Biochemist: The target is a bacterial PepSY domain-containing protein: MRTALLSLLCFAATLHADVFTFRRVISDTIGKTFYFGVTGEGLLKTPIWKADADSPPLAPRKADQLATEKFRQLISDAAEWKRERITLEDADDGLHWIYIVRFTYAGISAGLPPFLDVVVLMDGTVVEPKVRENK

The starting nanobody, numbered sequentially along its chain, is: QVQLQESGGGLVQAGGSLRLSCAASGNTSSIAIMGWYRQAPGKEREFVAGIFRTNTFYADSVKGRFTISRDNAKNTVYLQMNSLKPEDTAVYYCAAFDREDREAYWGQGTQVTVSS

The predicted pose of the binder on its target:
Amino acid sequence: MRTALLSLLCFAATLHADVFTFRRVISDTIGKTFYFGVTGEGLLKTPIWKADADSPPLAPRKADQLATEKFRQLISDAAEWKRERITLEDADDGLHWIYIVRFTYAGISAGLPPFLDVVVLMDGTVVEPKVRENK
Amino acid sequence: QVQLQESGGGLVQAGGSLRLSCAASGNTSSIAIMGWYRQAPGKEREFVAGIFRTNTFYADSVKGRFTISRDNAKNTVYLQMNSLKPEDTAVYYCAAFDREDREAYWGQGTQVTVSS
């Protein structure tokens, strides 16, 4: 498995100064590597989570639904997986927040089960991953 | 509280240039992000450009034509708009995002009209 630093270097080699990425989410699973890059443009289109709002702009149930729809597009045996958790994280600016929805293989595995994280933004946008086949 | 004052809008012919300014005043010590948004008649407000620390961000429709910059000492952000097109016609709003109170502050907007 590549380190987060090495993965950042791979993405940085393809990015220009006007395509700054606030957060990268990387899943290395099932012979594939998924790279979810949260770009400045994509993030700054979305609402902030204001101090006087008890709930984030997008409900966690909705984030789960959107992520699940995307997950089923990415994984052919999706029925053998389950949502393990929904994580709410700030995007390194203390203002914009994102959902990271983790799906974990629920079948028999020799070690730690594979997982895939899907990123959902506060406007309901599901980040489109770049996918690479592992060798 | 943060107050924003925009300036520099107006009428310009297609292909021309304008420079917008936005000065932030009040309690500005926690402003993390400043940017420009625009709203054309009958449309929702859309992101144009933003600056966070030293990083700049642009909507695809303005990349290569617009440049955002910031004077941190004055808490002022600028939008240099070149090669203007009629579709750039909108009210342009300055925004400032404060980390401590987690609020978005908006100016009253400045009209930019690009005639063919």
């Amino acid at each position: 498995m590549r380190t987060a630093l090495l993965s950042l270097l791979c993405f940085a080699a393809t990015l220009h100064a006007d395509v700054f990425t606030f957060r990268r989410v990387i899943s290395d699973t099932i012979g594939k590597t998924f790279y979810f890059g949260v770009t400045g443009e994509g993030l700054l289109k979305t609402p902030i989570w204001k101090a006087d709002a008890d709930s984030p702009p997008l409900a966690p149930r909705k984030a789960d639904q959107l992520a699940t729809e995307k997950f089923r597009q990415l994984i052919s045996d999706a029925a053998e997986w389950k949502r393990e958790r929904i994580t709410l994280e700030d995007a390194d600016d203390g203002l914009h927040w994102i959902y990271i929805v983790r799906f974990t293989y629920a079948g028999i595995s020799a070690g730690l089960p594979p997982f895939l994280d899907v990123v959902v933004l506060m406007d309901g946008t599901v980040v489109e991953p770049k996918v690479r086949e592992n060798k | 509280q943060v107050q924003l004052q925009e300036s520099g809008g107006g009428l310009v012919q297609a292909g021309g240039s304008l420079r917008l300014s936005c000065a932030a005043s009040g309690n500005t010590s926690s402003i993390a992000i400043m940017g420009w948004y625009r709203q054309a008649p009958g449309k929702e407000r859309e992101f144009v450009a933003g600056i966070f620390r030293t990083n700049t961000f642009y909507a695809d429709s303005v990349k290569g034509r617009f440049t955002i910059s910031r004077d941190n000492a004055k808490n002022t952000v600028y939008l240099q708009m070149n090669s203007l097109k009629p579709e750039d016609t909108a009210v342009y709003y300055c925004a400032a995002f404060d980390r401590e109170d987690r609020e978005a502050y908006w100016g009253q907007g400045t009209q930019v009209t690009v005639s063919s």

Structural biologist: Every structure and binding change here is a computational prediction rather than an observation.

Biochemist: The first candidate combines Ala32 to Lys in CDR1 with Asp101 to Tyr in CDR3. The old residues only graze target Leu95 and Ala51, respectively. Is it predicted to be a poorer binder than the starting design?

Structural biologist: No, a better one, so both mutations enter the parent sequence. Lys32 forms a salt bridge with target Asp92, while Tyr101 still only grazes Ala51. Neighboring contacts shift too, with binder Phe97 gaining target Asp93 and His96. Charge pairing plausibly helps, but neither mutation is tested alone.

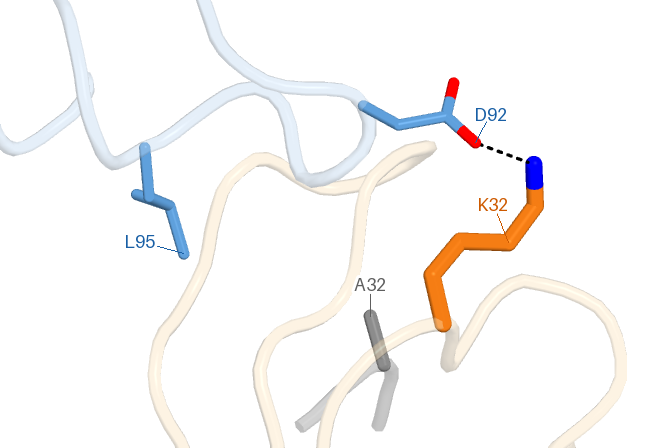
Ala32 to Lys near target Asp92 and Leu95, with the old side chain gray, the new one orange and target residues blue. Here and below, any dashes link polar atoms that lie close in one sampled model; some don't hold up in repeat predictions, and the text doesn't count them.

Biochemist: Binder Phe52, in CDR2, rests against target Phe22. Does Phe52 to Tyr improve the predicted affinity?

Structural biologist: Yes, it improves, and the mutation is carried forward. The ring keeps Phe22 and now also contacts and hydrogen-bonds to target Asp92. Tyrosine seems suited to this boundary between aromatic and acidic surfaces.

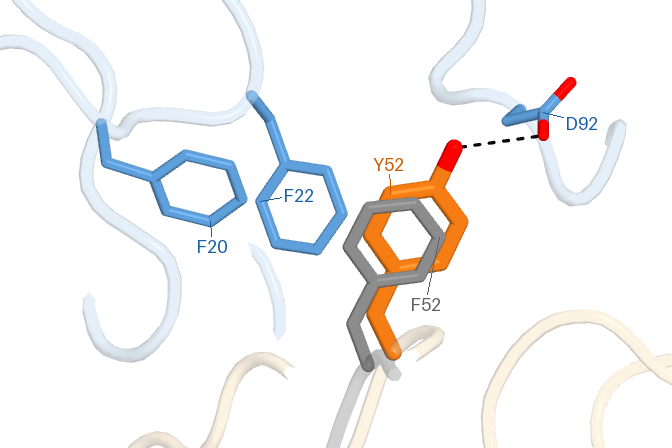
Phe52 to Tyr, with target Phe20, Phe22 and Asp92.

Biochemist: Phe57 in CDR2 lies against target Phe20, Phe22, Gly40 and Leu44. Suppose we change Phe57 to Ile. Would that be an upgrade?

Structural biologist: Yes, a predicted upgrade, and it joins the parent sequence. Isoleucine keeps those partners and adds target Glu41. A compact, branched side chain may fit this hydrophobic patch better than a flat ring.

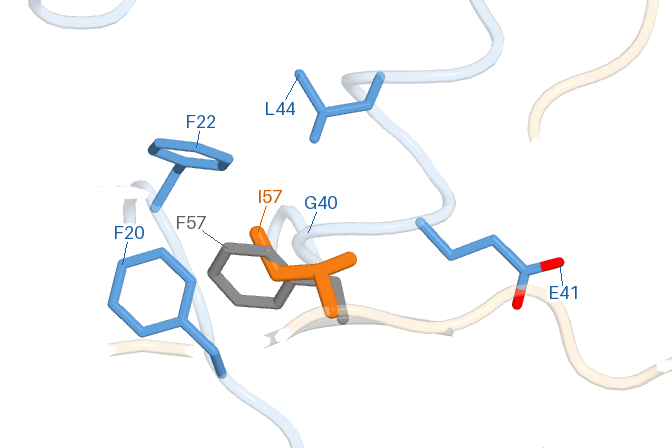
Phe57 to Ile, with target Phe20, Phe22, Gly40, Glu41 and Leu44.

Biochemist: Its CDR2 neighbor Tyr58 just brushes target Glu41. Is Tyr58 to Ile an improvement over the parent sequence?

Structural biologist: No, predicted binding is on par, so Tyr58 stays. Isoleucine also just brushes Glu41, and binder Ile57 loses touch with target Leu44. Position 58 appears too peripheral to matter much.

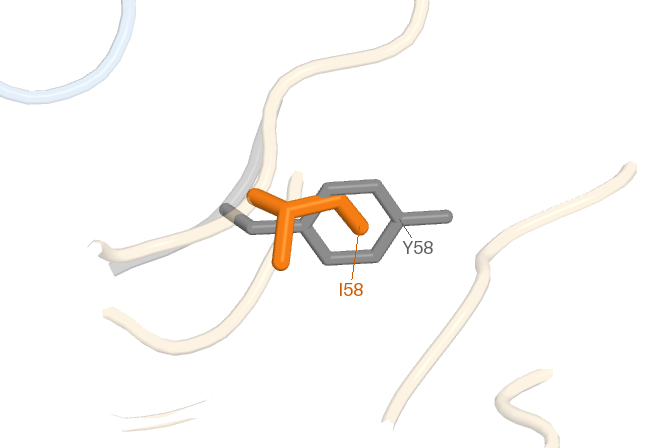
Tyr58 to Ile, with no target residue close enough to draw.

Biochemist: In the parent sequence, Tyr52 touches target Phe20 and Phe22 and hydrogen-bonds to Asp92. Give me a call on Tyr52 to Phe: keep, cut or indifferent?

Structural biologist: Cut; predicted binding worsens. The aromatic contacts survive, but the hydrogen bond goes, as does binder Lys32's salt bridge to Asp92. The hydroxyl may both hold that aspartate and help position it for the lysine.

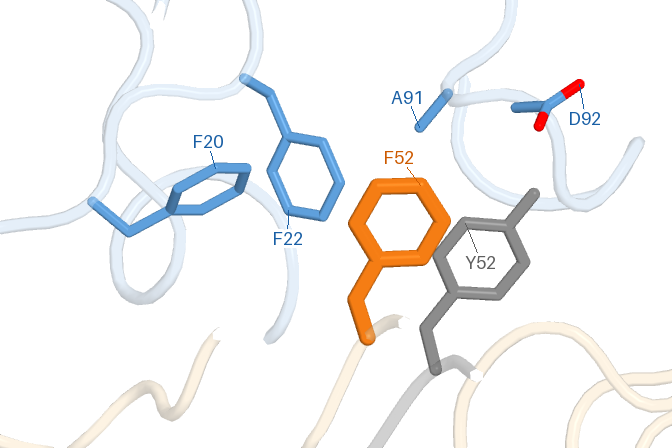
Tyr52 to Phe, with target Phe20, Phe22, Ala91 and Asp92.

Biochemist: Ser30 in CDR1 makes no consistent contact with the target. Is the Ser30 to Gly candidate a poorer binder?

Structural biologist: No, it is predicted to be equivalent, and serine stays. Glycine finds no steady partner either, and any added loop flexibility seems inconsequential.

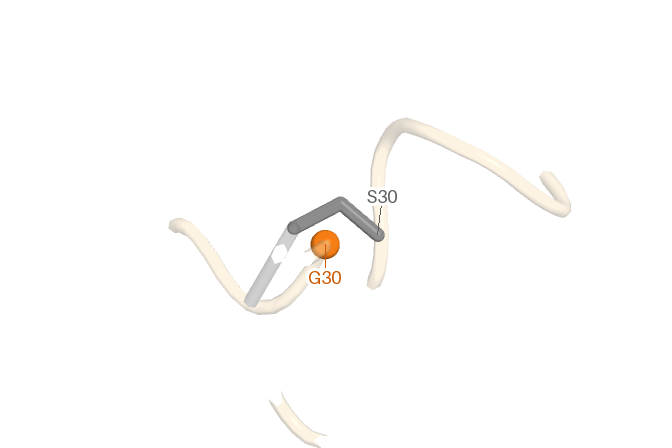
Ser30 to Gly, with no target residue near enough to show.

Biochemist: Phe97 in CDR3 nestles among target Ile48, Asp93, Leu95 and His96. Can you tell me whether Phe97 to Tyr improves affinity?

Structural biologist: No, predicted affinity drops sharply, so Phe97 remains. The candidate has no reliable binding arrangement from which to read contacts. Perhaps the hydroxyl crowds the site or is buried without a partner, unlike the one at position 52.

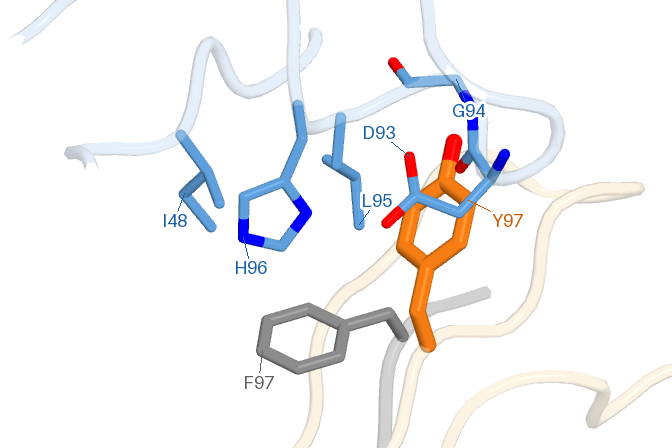
Phe97 to Tyr, laid onto the earlier design's pose, with target Ile48, Asp93, Gly94, Leu95 and His96.

Biochemist: Back to binder Tyr58 and its glancing contact with target Glu41. Would swapping Tyr58 to Arg be an upgrade?

Structural biologist: No, the prediction is more of a wash, and the parent sequence stands. Despite its opposite charge, arginine forms no salt bridge and merely skims Glu41. Aromatic, aliphatic and basic residues fare alike here, probably because none really engages the target.

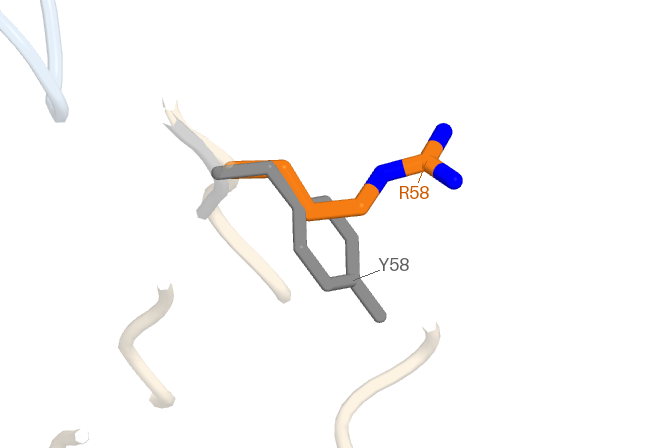
Tyr58 to Arg, with no target residue within drawing range.

Biochemist: Arg53 in CDR2 forms a salt bridge with target Asp92. Is Arg53 to Gln an improvement?

Structural biologist: No, it is computed to be on par, so Arg53 stays. Glutamine hardly reaches Asp92, and binder Arg99 also loses its contacts with that residue. The contacts don't explain why this costs so little, though binder Lys32 and Tyr52 may hold Asp92 well enough.

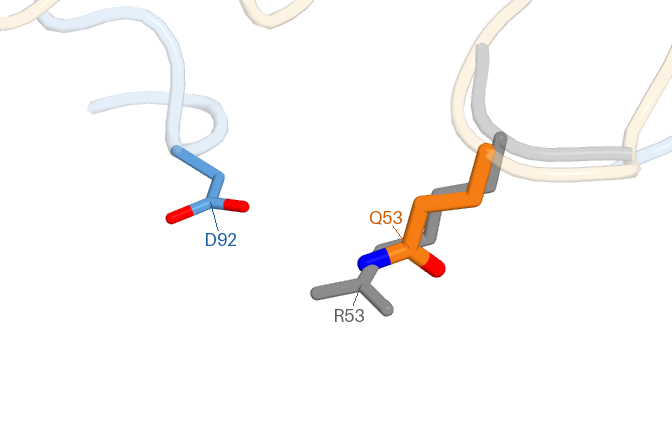
Arg53 to Gln, with target Asp92.

Biochemist: Now take Ser30 to Gly together with Glu103 to Arg. The serine has no steady partner, while Glu103 in CDR3 makes a salt bridge with target Lys50. Keep, cut or indifferent?

Structural biologist: Indifferent; predicted binding is flat, and neither is adopted. Gly30 remains unengaged, and Arg103 loses the bridge and only skims target Leu95. Since the glycine alone is also neutral, that bridge probably contributes little.

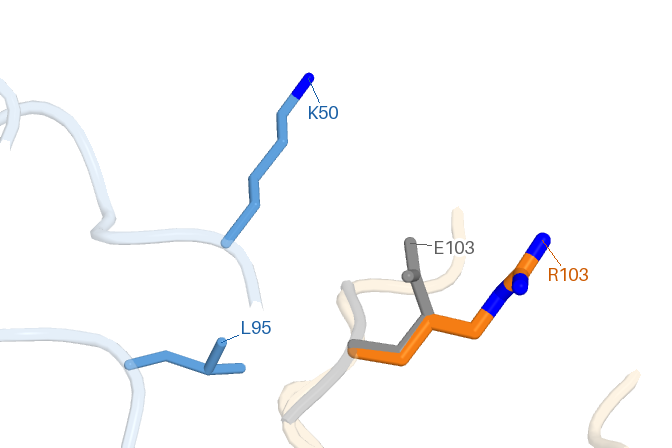
Glu103 to Arg, with target Lys50 and Leu95.

Biochemist: Arg99 in CDR3 forms a salt bridge with target Asp90, hydrogen-bonds to the Asp92 backbone and leans on Asp92 and Asp93. Is the Arg99 to Leu candidate a poorer binder than the parent sequence?

Structural biologist: Yes, it is predicted to be far poorer, and is dropped. No trustworthy complex emerges. Leucine offers this acidic loop neither a positive charge nor a side-chain hydrogen bond, which likely explains the loss.

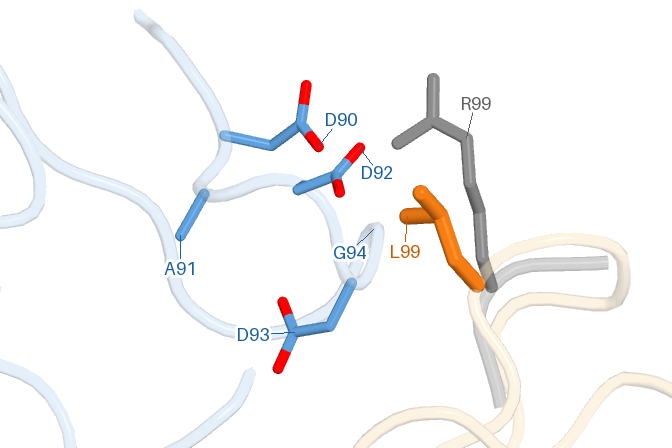
Arg99 to Leu, laid onto the earlier design's pose, with target Asp90, Ala91, Asp92, Asp93 and Gly94.

Biochemist: Ile33 in CDR1 sits against target Phe22, Leu44 and Asp93. Does Ile33 to Asp improve affinity?

Structural biologist: No, predicted affinity falls steeply, so isoleucine stays. This candidate cannot be placed on the target with confidence. Aspartate would presumably bury a charge against Phe22 and Leu44 while repelling Asp93.

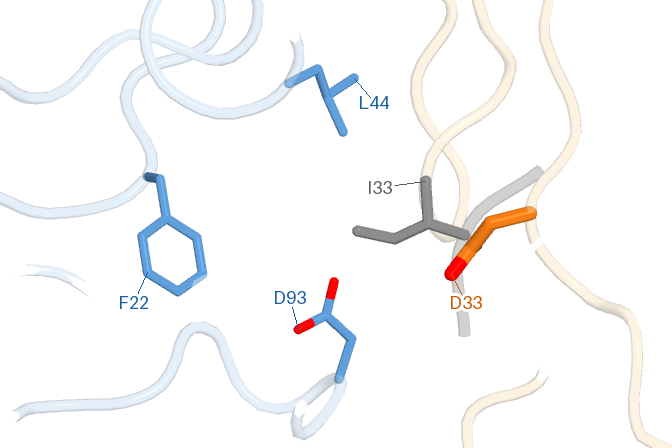
Ile33 to Asp, with target Phe22, Leu44 and Asp93.

Biochemist: Suppose we change Ile33 to Met, against those same three target residues. Would that be an upgrade?

Structural biologist: No, a predicted downgrade, though milder than with aspartate, and it is discarded. Methionine touches the same partners, so the contacts alone don't account for it. Hydrophobicity may be only part of the requirement, with isoleucine's stiffer, branched shape fitting better.

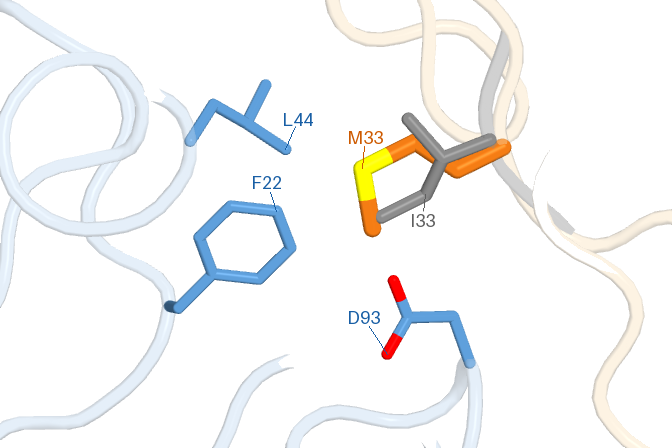
Ile33 to Met, with target Phe22, Leu44 and Asp93.

Biochemist: Arg102 in CDR3 rests on target Ala51, and their backbones share a hydrogen bond. Is Arg102 to Asn an improvement over the parent sequence?

Structural biologist: No, they are on par in the prediction, and Arg102 is retained. Asparagine preserves both interactions and adds a hydrogen bond to the backbone of target Gly94. The backbone pairing may matter more here than the side chain.

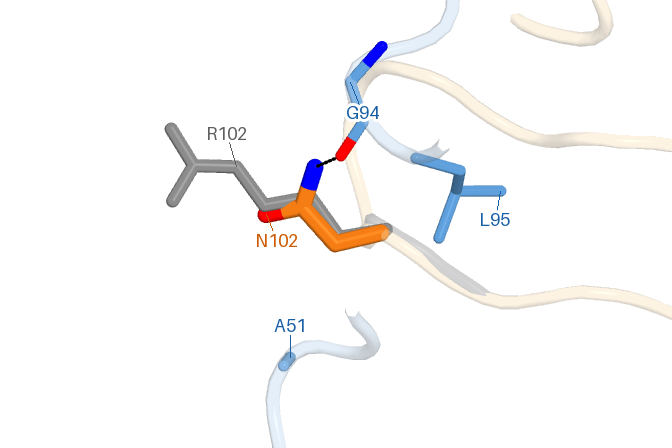
Arg102 to Asn, with target Ala51, Gly94 and Leu95.

Biochemist: What about Arg99 to Tyr with Arg102 to His? In the parent sequence, the first arginine engages target Asp90, Asp92 and Asp93, and the second pairs with Ala51. Keep, cut or indifferent?

Structural biologist: Cut; predicted binding worsens greatly. Tyr99 keeps only Asp93, giving up the salt bridge and hydrogen bond, and binder Lys32 loses touch with Asp93. His102 preserves the Ala51 interactions and adds target Gly94. The leucine result makes position 99 the likelier cause, but this pair doesn't isolate it.

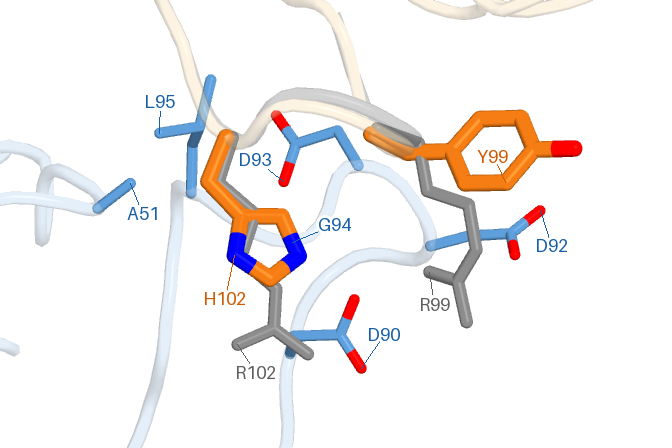
Arg99 to Tyr and Arg102 to His, with target Ala51, Asp90, Asp92, Asp93, Gly94 and Leu95.

Biochemist: Which design comes out best overall?

Structural biologist: The one carrying Ala32 to Lys, Phe52 to Tyr, Phe57 to Ile and Asp101 to Tyr. It is predicted to bind far better than the start, with a confidently modelled interface.

Its sequence is: QVQLQESGGGLVQAGGSLRLSCAASGNTSSIKIMGWYRQAPGKEREFVAGIYRTNTIYADSVKGRFTISRDNAKNTVYLQMNSLKPEDTAVYYCAAFDREYREAYWGQGTQVTVSS

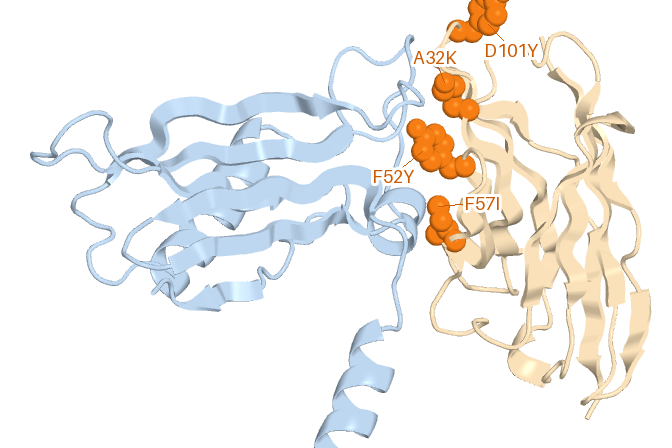
The whole final complex, with the target pale blue, the binder pale orange and side chains that differ from the start as orange spheres.

Biochemist: So what does this target want from a binder?

Structural biologist: The predictions favor well-fitted hydrophobic side chains beside polar partners for its acidic loop. Binder Ile33 and Ile57 cover the patch around target Phe22 and Leu44, and Phe97 sits among target Ile48, Leu95 and His96. Framework residues Tyr37 and Phe47 also meet target Leu44, though their importance is untested.

For the acidic loop, they favor binder Arg99 against target Asp90 and Tyr52 hydrogen-bonding to Asp92. Lys32 pairs with Asp92 too, but its individual contribution is unknown. Binder positions 30, 53, 58, 102 and 103 tolerate the substitutions tried, so not every salt bridge is essential.

They disfavor aspartate or methionine at binder position 33, removing the hydroxyl at 52, adding one at 97, and giving up the arginine at 99.